# Reading a nanobody interface on histidinol-phosphatase

The target is a bacterial histidinol-phosphatase: MTDPTTETGETWLQERARVAEEIIRDAGAVALGYFDRLAELTVRSKGVQDVVSEADVAVEHLVKERLAQAFPHDAFLGEETGHADFPGSEGIWVVDPIDGTQPFVSGLRTWCVSVAYVRDGATVLGLVLNPAAGELFVGATDRPATLNGTEIHPSPATSVSEGLTFLGCSSRVGPEDVVPVLDRLMRAHGMFVRNGSGALGLCDVACGRLVGYVEPHINAWDCLGAVAVLEAAGARVSDYLTPETLLAGNKIIAATPAAYDELVSILG

The starting binder is a nanobody (VHH): QVQLVESGGGLVQPRGSLRLSCAASGFTIGNALVSWYRQAPGKEREMVSTILVVVNFTNYSDSVKGRFTISRDNAKNTVYLHMNSLKPEDTAVYYCNAWKGGENPWGQGTQVTVSS

Structure prediction before any mutation:
Amino acid sequence: MTDPTTETGETWLQERARVAEEIIRDAGAVALGYFDRLAELTVRSKGVQDVVSEADVAVEHLVKERLAQAFPHDAFLGEETGHADFPGSEGIWVVDPIDGTQPFVSGLRTWCVSVAYVRDGATVLGLVLNPAAGELFVGATDRPATLNGTEIHPSPATSVSEGLTFLGCSSRVGPEDVVPVLDRLMRAHGMFVRNGSGALGLCDVACGRLVGYVEPHINAWDCLGAVAVLEAAGARVSDYLTPETLLAGNKIIAATPAAYDELVSILG
Amino acid sequence: QVQLVESGGGLVQPRGSLRLSCAASGFTIGNALVSWYRQAPGKEREMVSTILVVVNFTNYSDSVKGRFTISRDNAKNTVYLHMNSLKPEDTAVYYCNAWKGGENPWGQGTQVTVSS
Repeated sequence: MTDPTTETGETWLQERARVAEEIIRDAGAVALGYFDRLAELTVRSKGVQDVVSEADVAVEHLVKERLAQAFPHDAFLGEETGHADFPGSEGIWVVDPIDGTQPFVSGLRTWCVSVAYVRDGATVLGLVLNPAAGELFVGATDRPATLNGTEIHPSPATSVSEGLTFLGCSSRVGPEDVVPVLDRLMRAHGMFVRNGSGALGLCDVACGRLVGYVEPHINAWDCLGAVAVLEAAGARVSDYLTPETLLAGNKIIAATPAAYDELVSILG
Repeated sequence: QVQLVESGGGLVQPRGSLRLSCAASGFTIGNALVSWYRQAPGKEREMVSTILVVVNFTNYSDSVKGRFTISRDNAKNTVYLHMNSLKPEDTAVYYCNAWKGGENPWGQGTQVTVSS
């Protein structure tokens, strides 16, 4: 049956994908402007290994305001504004204005803007933009995953021993949650990477740069944009999303299909 | 002061139906993750159903899927549990819980008894 269409003849998902791409590119330009002037940036601590800058606040404000104008019946969940009050909603935008704030304030290029749309219990759209690298990942339930408009697919690797695995960790977990995972990965002859951006690491699995990604706990705004990209690319992803985990976070496993079960064992 | 008040429990025959209510005061339930739990005598408290109220995003335990429905009424600041096809093993005290950024109130519980 036909879906409701907009003025442009688009489905609700097509309209959201188009508008979100416009917004994320503008947001990325703002973030990159701050990145180019790091010496002038105000950085505040939110806790141990947890920082925020005026770039995070400016980018989140821009994205939130633009989405509210375009889709006033959608809800918003962002890292910096937290769980904001909502009217009744058809779906929820899940946004990390700068995934990889520590890399960002340190002058490393491994950071991104992440935008996801959750509706009917699924992440139906995700966009992840690395402005410093000029890379936009897009995934949605109605299309193949792309990087800068080119279709992407996970690696053909069959084991963690055939490439790199992103080992994610945050200040929310201790060594007892991470060191055993590293031990099991290395005993399986895998090698790890960690660049400080969960969304970029997950997108690197989707496009075949990495074999897998494992993290004991990751917040929804750090991963859901990339989850949509992973699923549209044909990668395997753990069951991340419930009402509880949207707010509290969850573990995540993502991998090229043939290596997924091995990573399940490695995470434990 | 935040509160949750459950109501609607009672005695019902097998295959019967009940509707439980969880009414919130002191905060807007529309911003909360609201869960129903139950505890039968001698057993641990278990999750029955949960809802992220703002977007009507729901989850159910396997034991109640297809029989129970969680729903919201934002105008009444209330979440409901619609319980159909009740079985004796559904007998328990039912508790409502809300999580809203740092606050995690519980109701006092309402008894549901399904005759054997």

Residues are numbered sequentially along each chain, not by an antibody scheme. Every structure here is computed, and every verdict on binding is drawn from those models, not from experiment.

One side of the target site runs from loop residues Leu241, Thr242 and Pro243 into a helix bearing Glu244, Leu246 and Leu247. The rest includes strand residues Ala75 and Ile92 and loop residues Asp85, Phe86, Ser89, Gly91 and Gly121. The binder's CDR2 supplies most of the starting contacts, joined by Asn31 and Leu33 of CDR1 and Trp99 of CDR3.

Each mutant is compared with the parent, meaning the best design so far. All swaps are in the binder.

## Across the three CDRs

What happens when CDR1 takes N31Y and L33K together?

Prediction: Binding is weaker, and the parent stays. The binder's Asn31 normally hydrogen-bonds to target His83 and Asp85, while its Leu33 rests against target Pro243 and Glu244. The mutant cannot be placed with confidence. Losing a small polar group or putting a charge beside proline could each be costly, but the pair does not separate them.

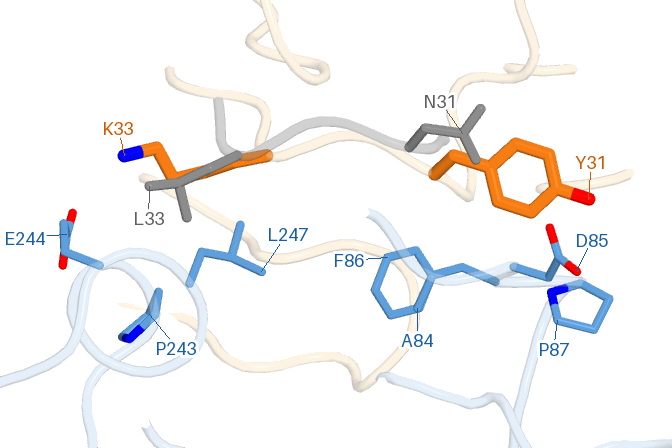
N31Y and L33K near target Asp85, Phe86, Pro243 and Glu244, with old side chains gray, new ones orange and target residues blue. Here and below, any dashes link polar atoms that lie close in one sampled model; the discussion ignores those that don't recur across predictions.

How does the binder respond to A32Q in CDR1 with T58I in CDR2?

Prediction: The pair is predicted to be harmful and is dropped. Ala32 has no lasting contact with the target, and Thr58 only grazes target Pro243. Those sparse contacts do not explain the loss, and the mutant has no reliable pose to inspect.

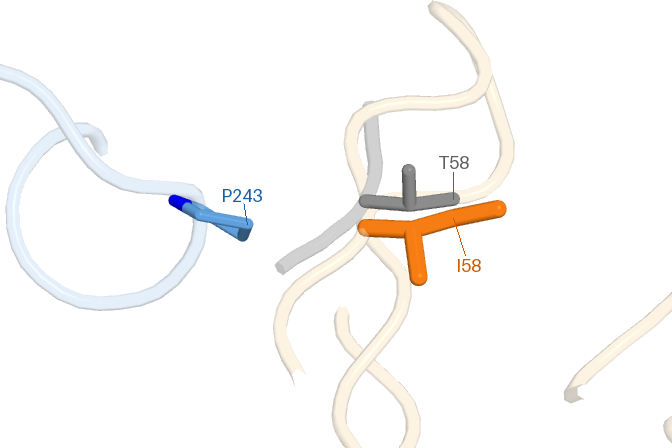
T58I beside target Pro243.

What follows from V55I in CDR2 with G101K in CDR3?

Prediction: This is a predicted gain, and both swaps enter the parent. Ile55 lies against target Gly91 and Ile92, as valine did, and position 101 makes no steady contact before or after. An extra methylene may fill the nonpolar patch better, though neither swap can be credited alone.

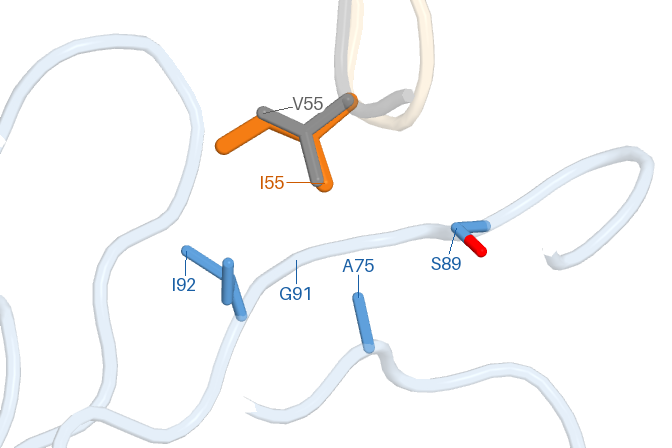
V55I among target Ala75, Ser89, Gly91 and Ile92.

What does G102D do in CDR3?

Prediction: Predicted binding is stronger, so Asp102 is carried forward. Neither glycine nor aspartate engages the target consistently, leaving the contacts silent on the cause. Replacing glycine might restrain the loop.

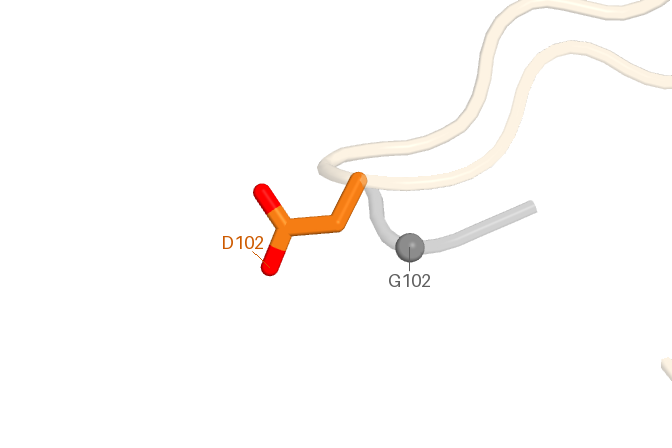
G102D, with no target residue close enough to be drawn.

## CDR2 and the neighboring CDR1

How does L52Y fare in CDR2?

Prediction: A large predicted loss leaves the parent unchanged. In this parent, Leu52 sits lightly against target Pro243, Leu246 and Leu247, whereas Tyr52 presses on Ile92 and Leu246. Closer contact need not mean better fit: a rigid ring with a polar tip may suit this nonpolar space poorly.

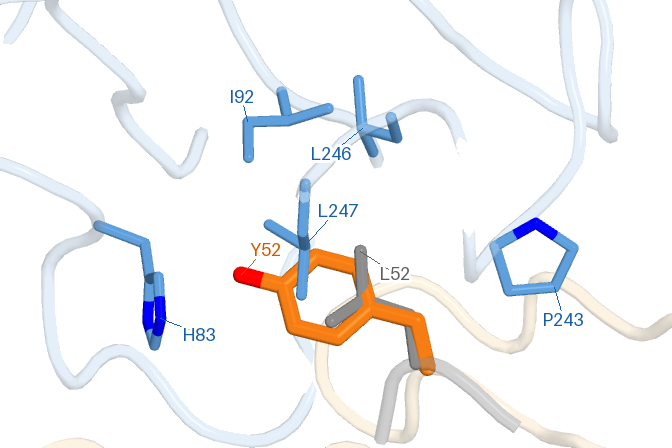
L52Y near target Ile92, Pro243, Leu246 and Leu247.

What is the effect of F57L in CDR2?

Prediction: The swap is predicted to be very harmful, and Phe57 stays. Phenylalanine lies against target Gly121, Leu241, Thr242 and Pro243. Leucine keeps those partners and adds Leu246, but the binder shifts. Its Asn31 trades target His83 and Asp85 for a hydrogen bond to the Gly88 backbone, Leu52 settles against target Phe86 and Pro243, and Leu33 leaves target Glu244. The broad, flat ring probably seats the binder in a way leucine cannot.

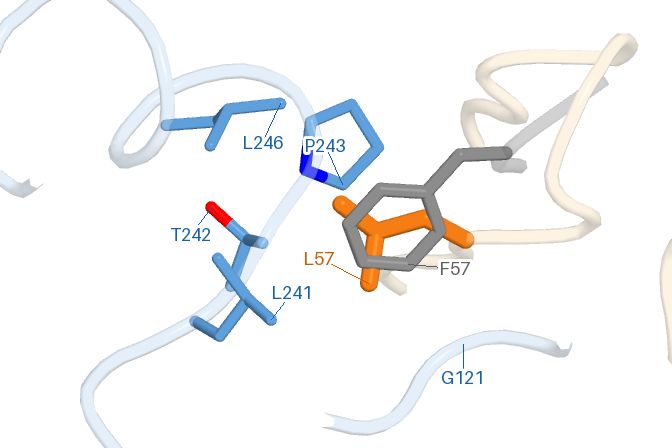
F57L among target Gly121, Leu241, Thr242, Pro243 and Leu246.

Suppose CDR2 takes both T50L and I55F?

Prediction: Binding is much weaker, and neither swap is kept. The parent's Thr50 meets target Glu244, and its Ile55 follows the target from Ser89 to Ile92. No trustworthy pose emerges for the mutant. Leucine removes a hydroxyl beside a carboxylate and phenylalanine adds bulk, so either could be responsible.

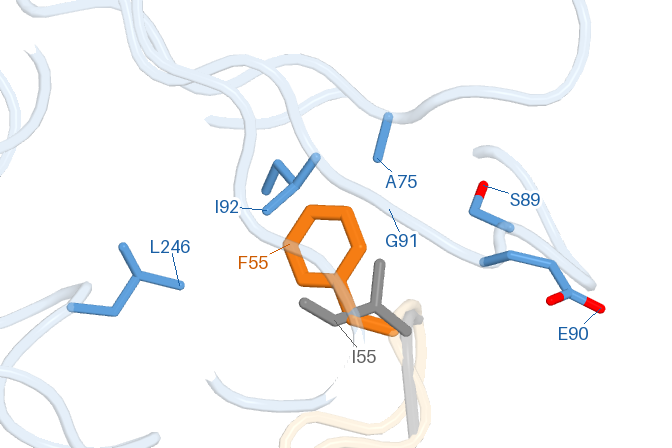
I55F near target Ser89, Glu90, Gly91 and Ile92, with the mutant laid onto the earlier design's pose.

What if N31Y is paired with T58W?

Prediction: The pair is a predicted loss and is set aside. Tyr31 gives up asparagine's hold on target Asp85, lying instead along Gly82, His83 and Ala84 and hydrogen-bonding to the Ala84 backbone. Trp58, like threonine, just brushes target Pro243. The added aromatic surface brings no net benefit, though the cost cannot be assigned to one swap.

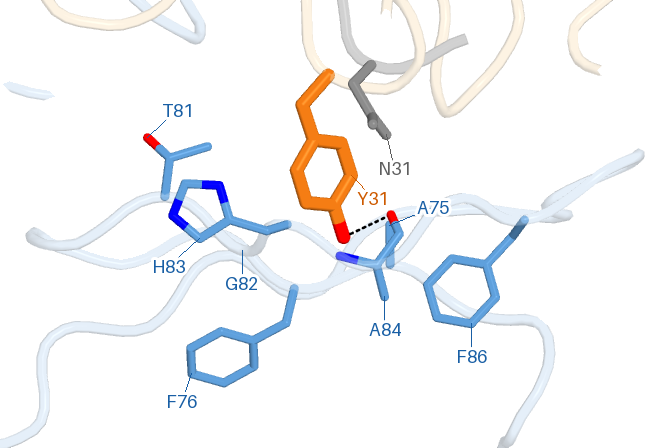
N31Y near target Gly82, His83, Ala84 and Phe86.

How do V54A and F57L behave together in CDR2?

Prediction: Predicted binding falls sharply, and the parent stands. Val54 rests on target Ala75 in this parent, while the shorter alanine scarcely reaches Ser89. Leu57 again adds target Leu246 as the binder shifts, loosening Asn31 from target His83 and Asp85 and Leu33 from Glu244. This resembles F57L alone, so it says little about Ala54.

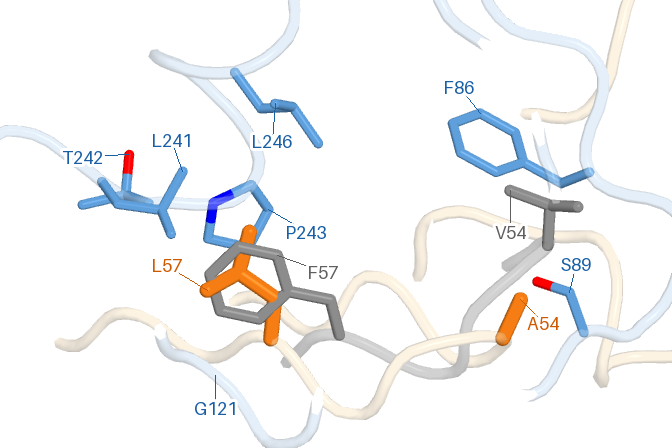
V54A and F57L near target Ser89, Gly121, Leu241, Pro243 and Leu246.

## Around the target's Pro243 and its helix

What comes of W99K and K100V in CDR3?

Prediction: Together they are predicted to be helpful, and both join the parent. Trp99 only skims target Leu247 by this stage, and Lys99 has no steady partner. Position 100 has none in either form. The tryptophan appears dispensable, but the contacts do not account for the gain.

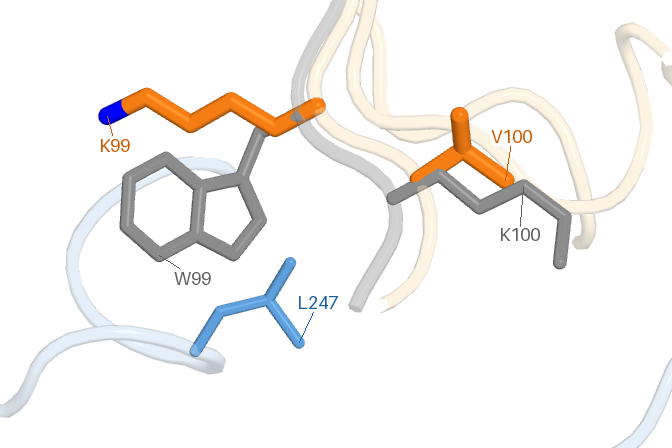
W99K and K100V, with target Leu247.

Where does T50S with F57L leave CDR2?

Prediction: Binding is weaker, so both swaps are discarded. Ser50 preserves threonine's hydrogen bond to target Glu244 but loses its packing there. Leu57 keeps the ring's partners and adds target Leu246. New hydrogen bonds link binder Ile55 to target Gly121, backbone to backbone, and binder Asn59 to target Glu244. They apparently do not offset the other changes, which include Leu33 parting from target Glu244 and Leu247.

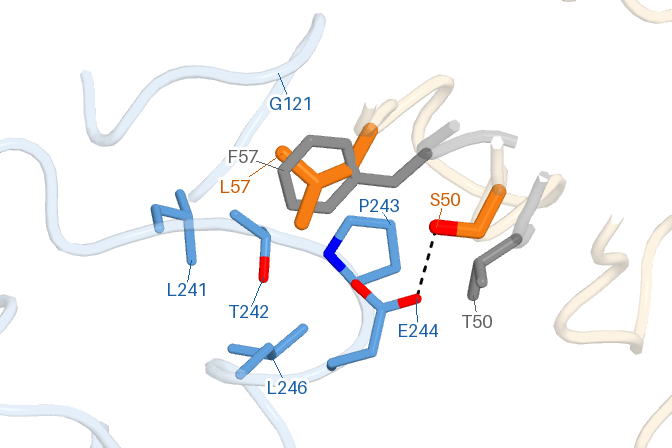
T50S and F57L near target Gly121, Pro243, Glu244 and Leu246.

What does L33Q do in CDR1?

Prediction: This swap is predicted to be harmful, and Leu33 remains. Leucine spans target Pro243, Glu244 and Leu247, while glutamine retains only Leu247. The binder's Asn59 gains a hydrogen bond to target Glu244, yet the mutant still loses ground. A branched hydrocarbon likely covers this surface better than a polar amide.

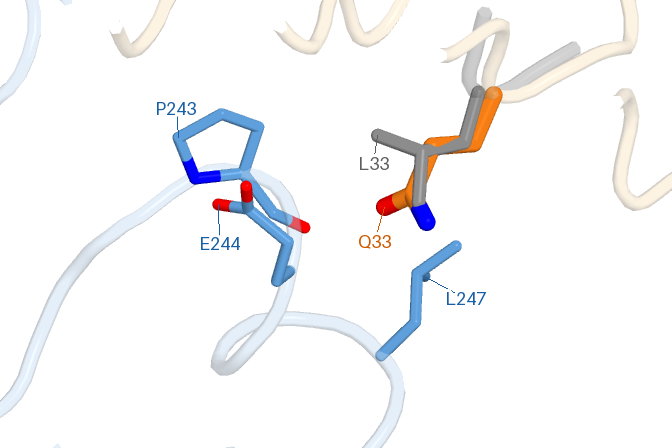
L33Q beside target Pro243, Glu244 and Leu247.

How does the binder take N31E with F57L?

Prediction: The predicted loss is large, and the parent is retained. Glu31 leaves target Asp85, possibly through charge repulsion, and only grazes Phe86. Leu57 touches the same residues as phenylalanine, and binder Ile55 gains contacts with target Val118 and Gly121. However, Leu33 lets go of target Glu244 and Leu247, and Thr50 loses its hydrogen bond to Glu244. Since F57L is costly by itself, glutamate's share is uncertain.

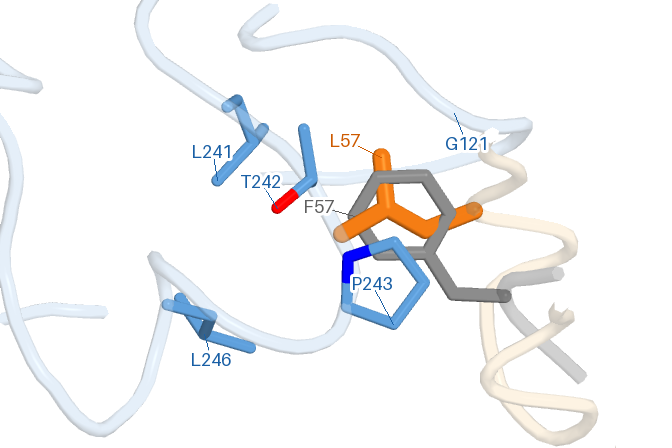
F57L with target Gly121, Leu241, Thr242, Pro243 and Leu246.

## The Asp85 loop and the nonpolar surface beside it

What happens with N31Q alone in CDR1?

Prediction: The swap is predicted to be harmless but brings no gain, so Asn31 stays. Asparagine rests on target Asp85, whereas the longer glutamine finds no steady partner. The hydrogen bond from binder Thr50 to target Glu244 also disappears. Neither contact seems essential in this setting.

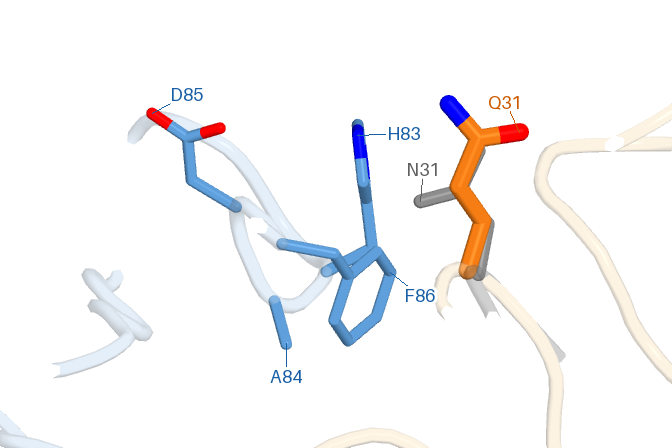
N31Q near target His83, Ala84, Asp85 and Phe86.

And what about N31L?

Prediction: Predicted binding is weaker, and the swap is not adopted. Leucine trades asparagine's packing on target Asp85 for faint contact with His83, Ala84 and Asp85. The Thr50 hydrogen bond goes too, but glutamine lost it without penalty. A likelier cause is placing a nonpolar side chain beside a polar, acidic loop.

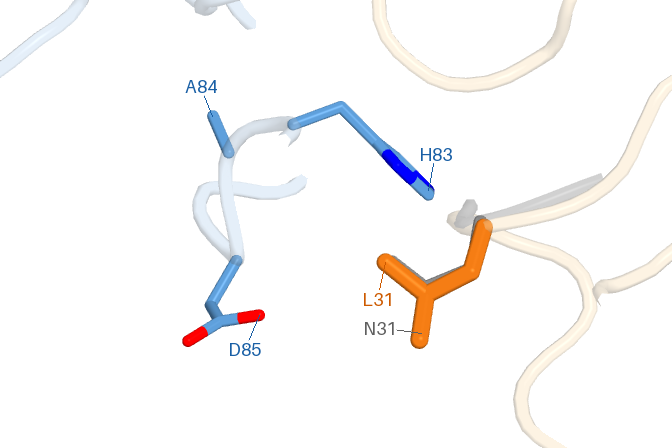
N31L beside target His83, Ala84 and Asp85.

What results from L52R with N59S in CDR2?

Prediction: The pair is predicted to be severely harmful and is dropped. The parent's Leu52 lightly meets target Pro243, Leu246 and Leu247, and its Asn59 leans on Pro243. The mutant's placement is too uncertain to read. A long, charged arginine is plausibly a poor match for those nonpolar neighbors, but shortening residue 59 may also matter.

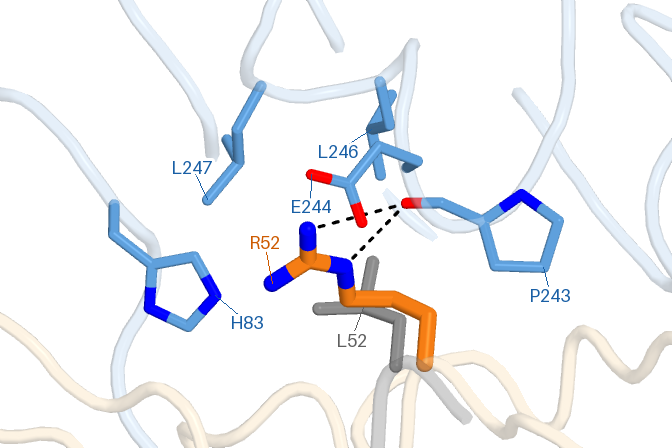
L52R near target Pro243, Glu244, Leu246 and Leu247.

How do L52M and I55F fare together in CDR2?

Prediction: Binding is far weaker, and the parent holds. Met52 presses on target Pro243, Leu246 and Leu247, which leucine only brushes. Phe55 keeps isoleucine's partners, target Gly91 and Ile92, and adds Ala75 and Ser89. Contact grows at both positions, so crowding is a possible explanation, though neither swap is isolated.

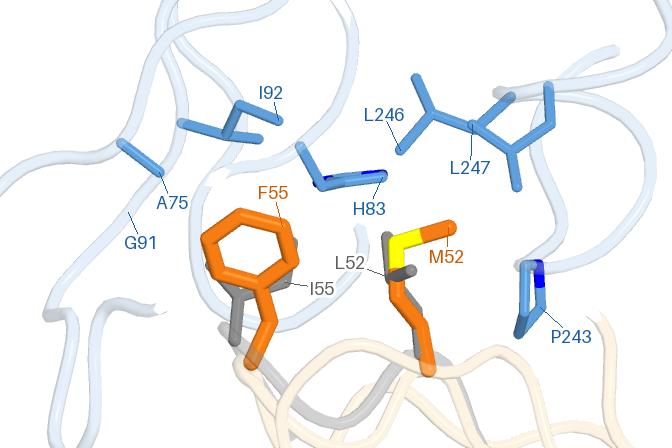
L52M and I55F near target Ala75, Gly91, Ile92, Pro243, Leu246 and Leu247.

## The resulting interface

The best design overall carries V55I, W99K, K100V, G101K and G102D: QVQLVESGGGLVQPRGSLRLSCAASGFTIGNALVSWYRQAPGKEREMVSTILVVINFTNYSDSVKGRFTISRDNAKNTVYLHMNSLKPEDTAVYYCNAKVKDENPWGQGTQVTVSS

Its predicted binding is much stronger than that of the starting nanobody, and its interface is modelled with confidence.

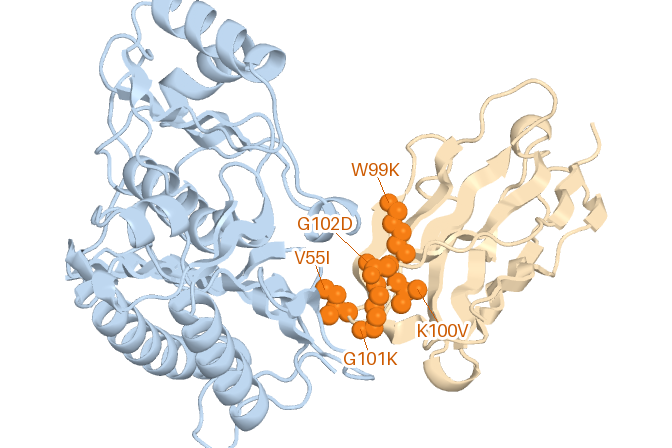
The whole final complex, with the target pale blue, the binder pale orange and side chains that differ from the start as orange spheres.

The predictions favor a binder built around the target's Pro243. Binder position 57 wants phenylalanine's ring against target Gly121 and Leu241 through Pro243, as every mutant with leucine there falls behind. Position 33 prefers nonpolar leucine to glutamine across target Pro243, Glu244 and Leu247. Thr50 offers a hydroxyl to target Glu244 and Asn59 rests on Pro243, though neither is tested alone.

Moderate aliphatic side chains are favored at binder positions 52 and 55: leucine near the target helix, and isoleucine on target Gly91 and Ile92. Tyrosine at 52 is a large predicted loss, as are the pairs containing Arg52, Met52 or Phe55. Position 31, beside target Asp85, does best with a neutral amide, either asparagine or glutamine. In CDR3 the models favor Lys99, Val100, Lys101 and Asp102 without any steady target contact, and only Asp102 has a benefit shown on its own.

Above all, the predictions argue against giving up the ring at 57, making 33 polar or 31 nonpolar, and adding bulk to CDR2 merely to touch more of the target.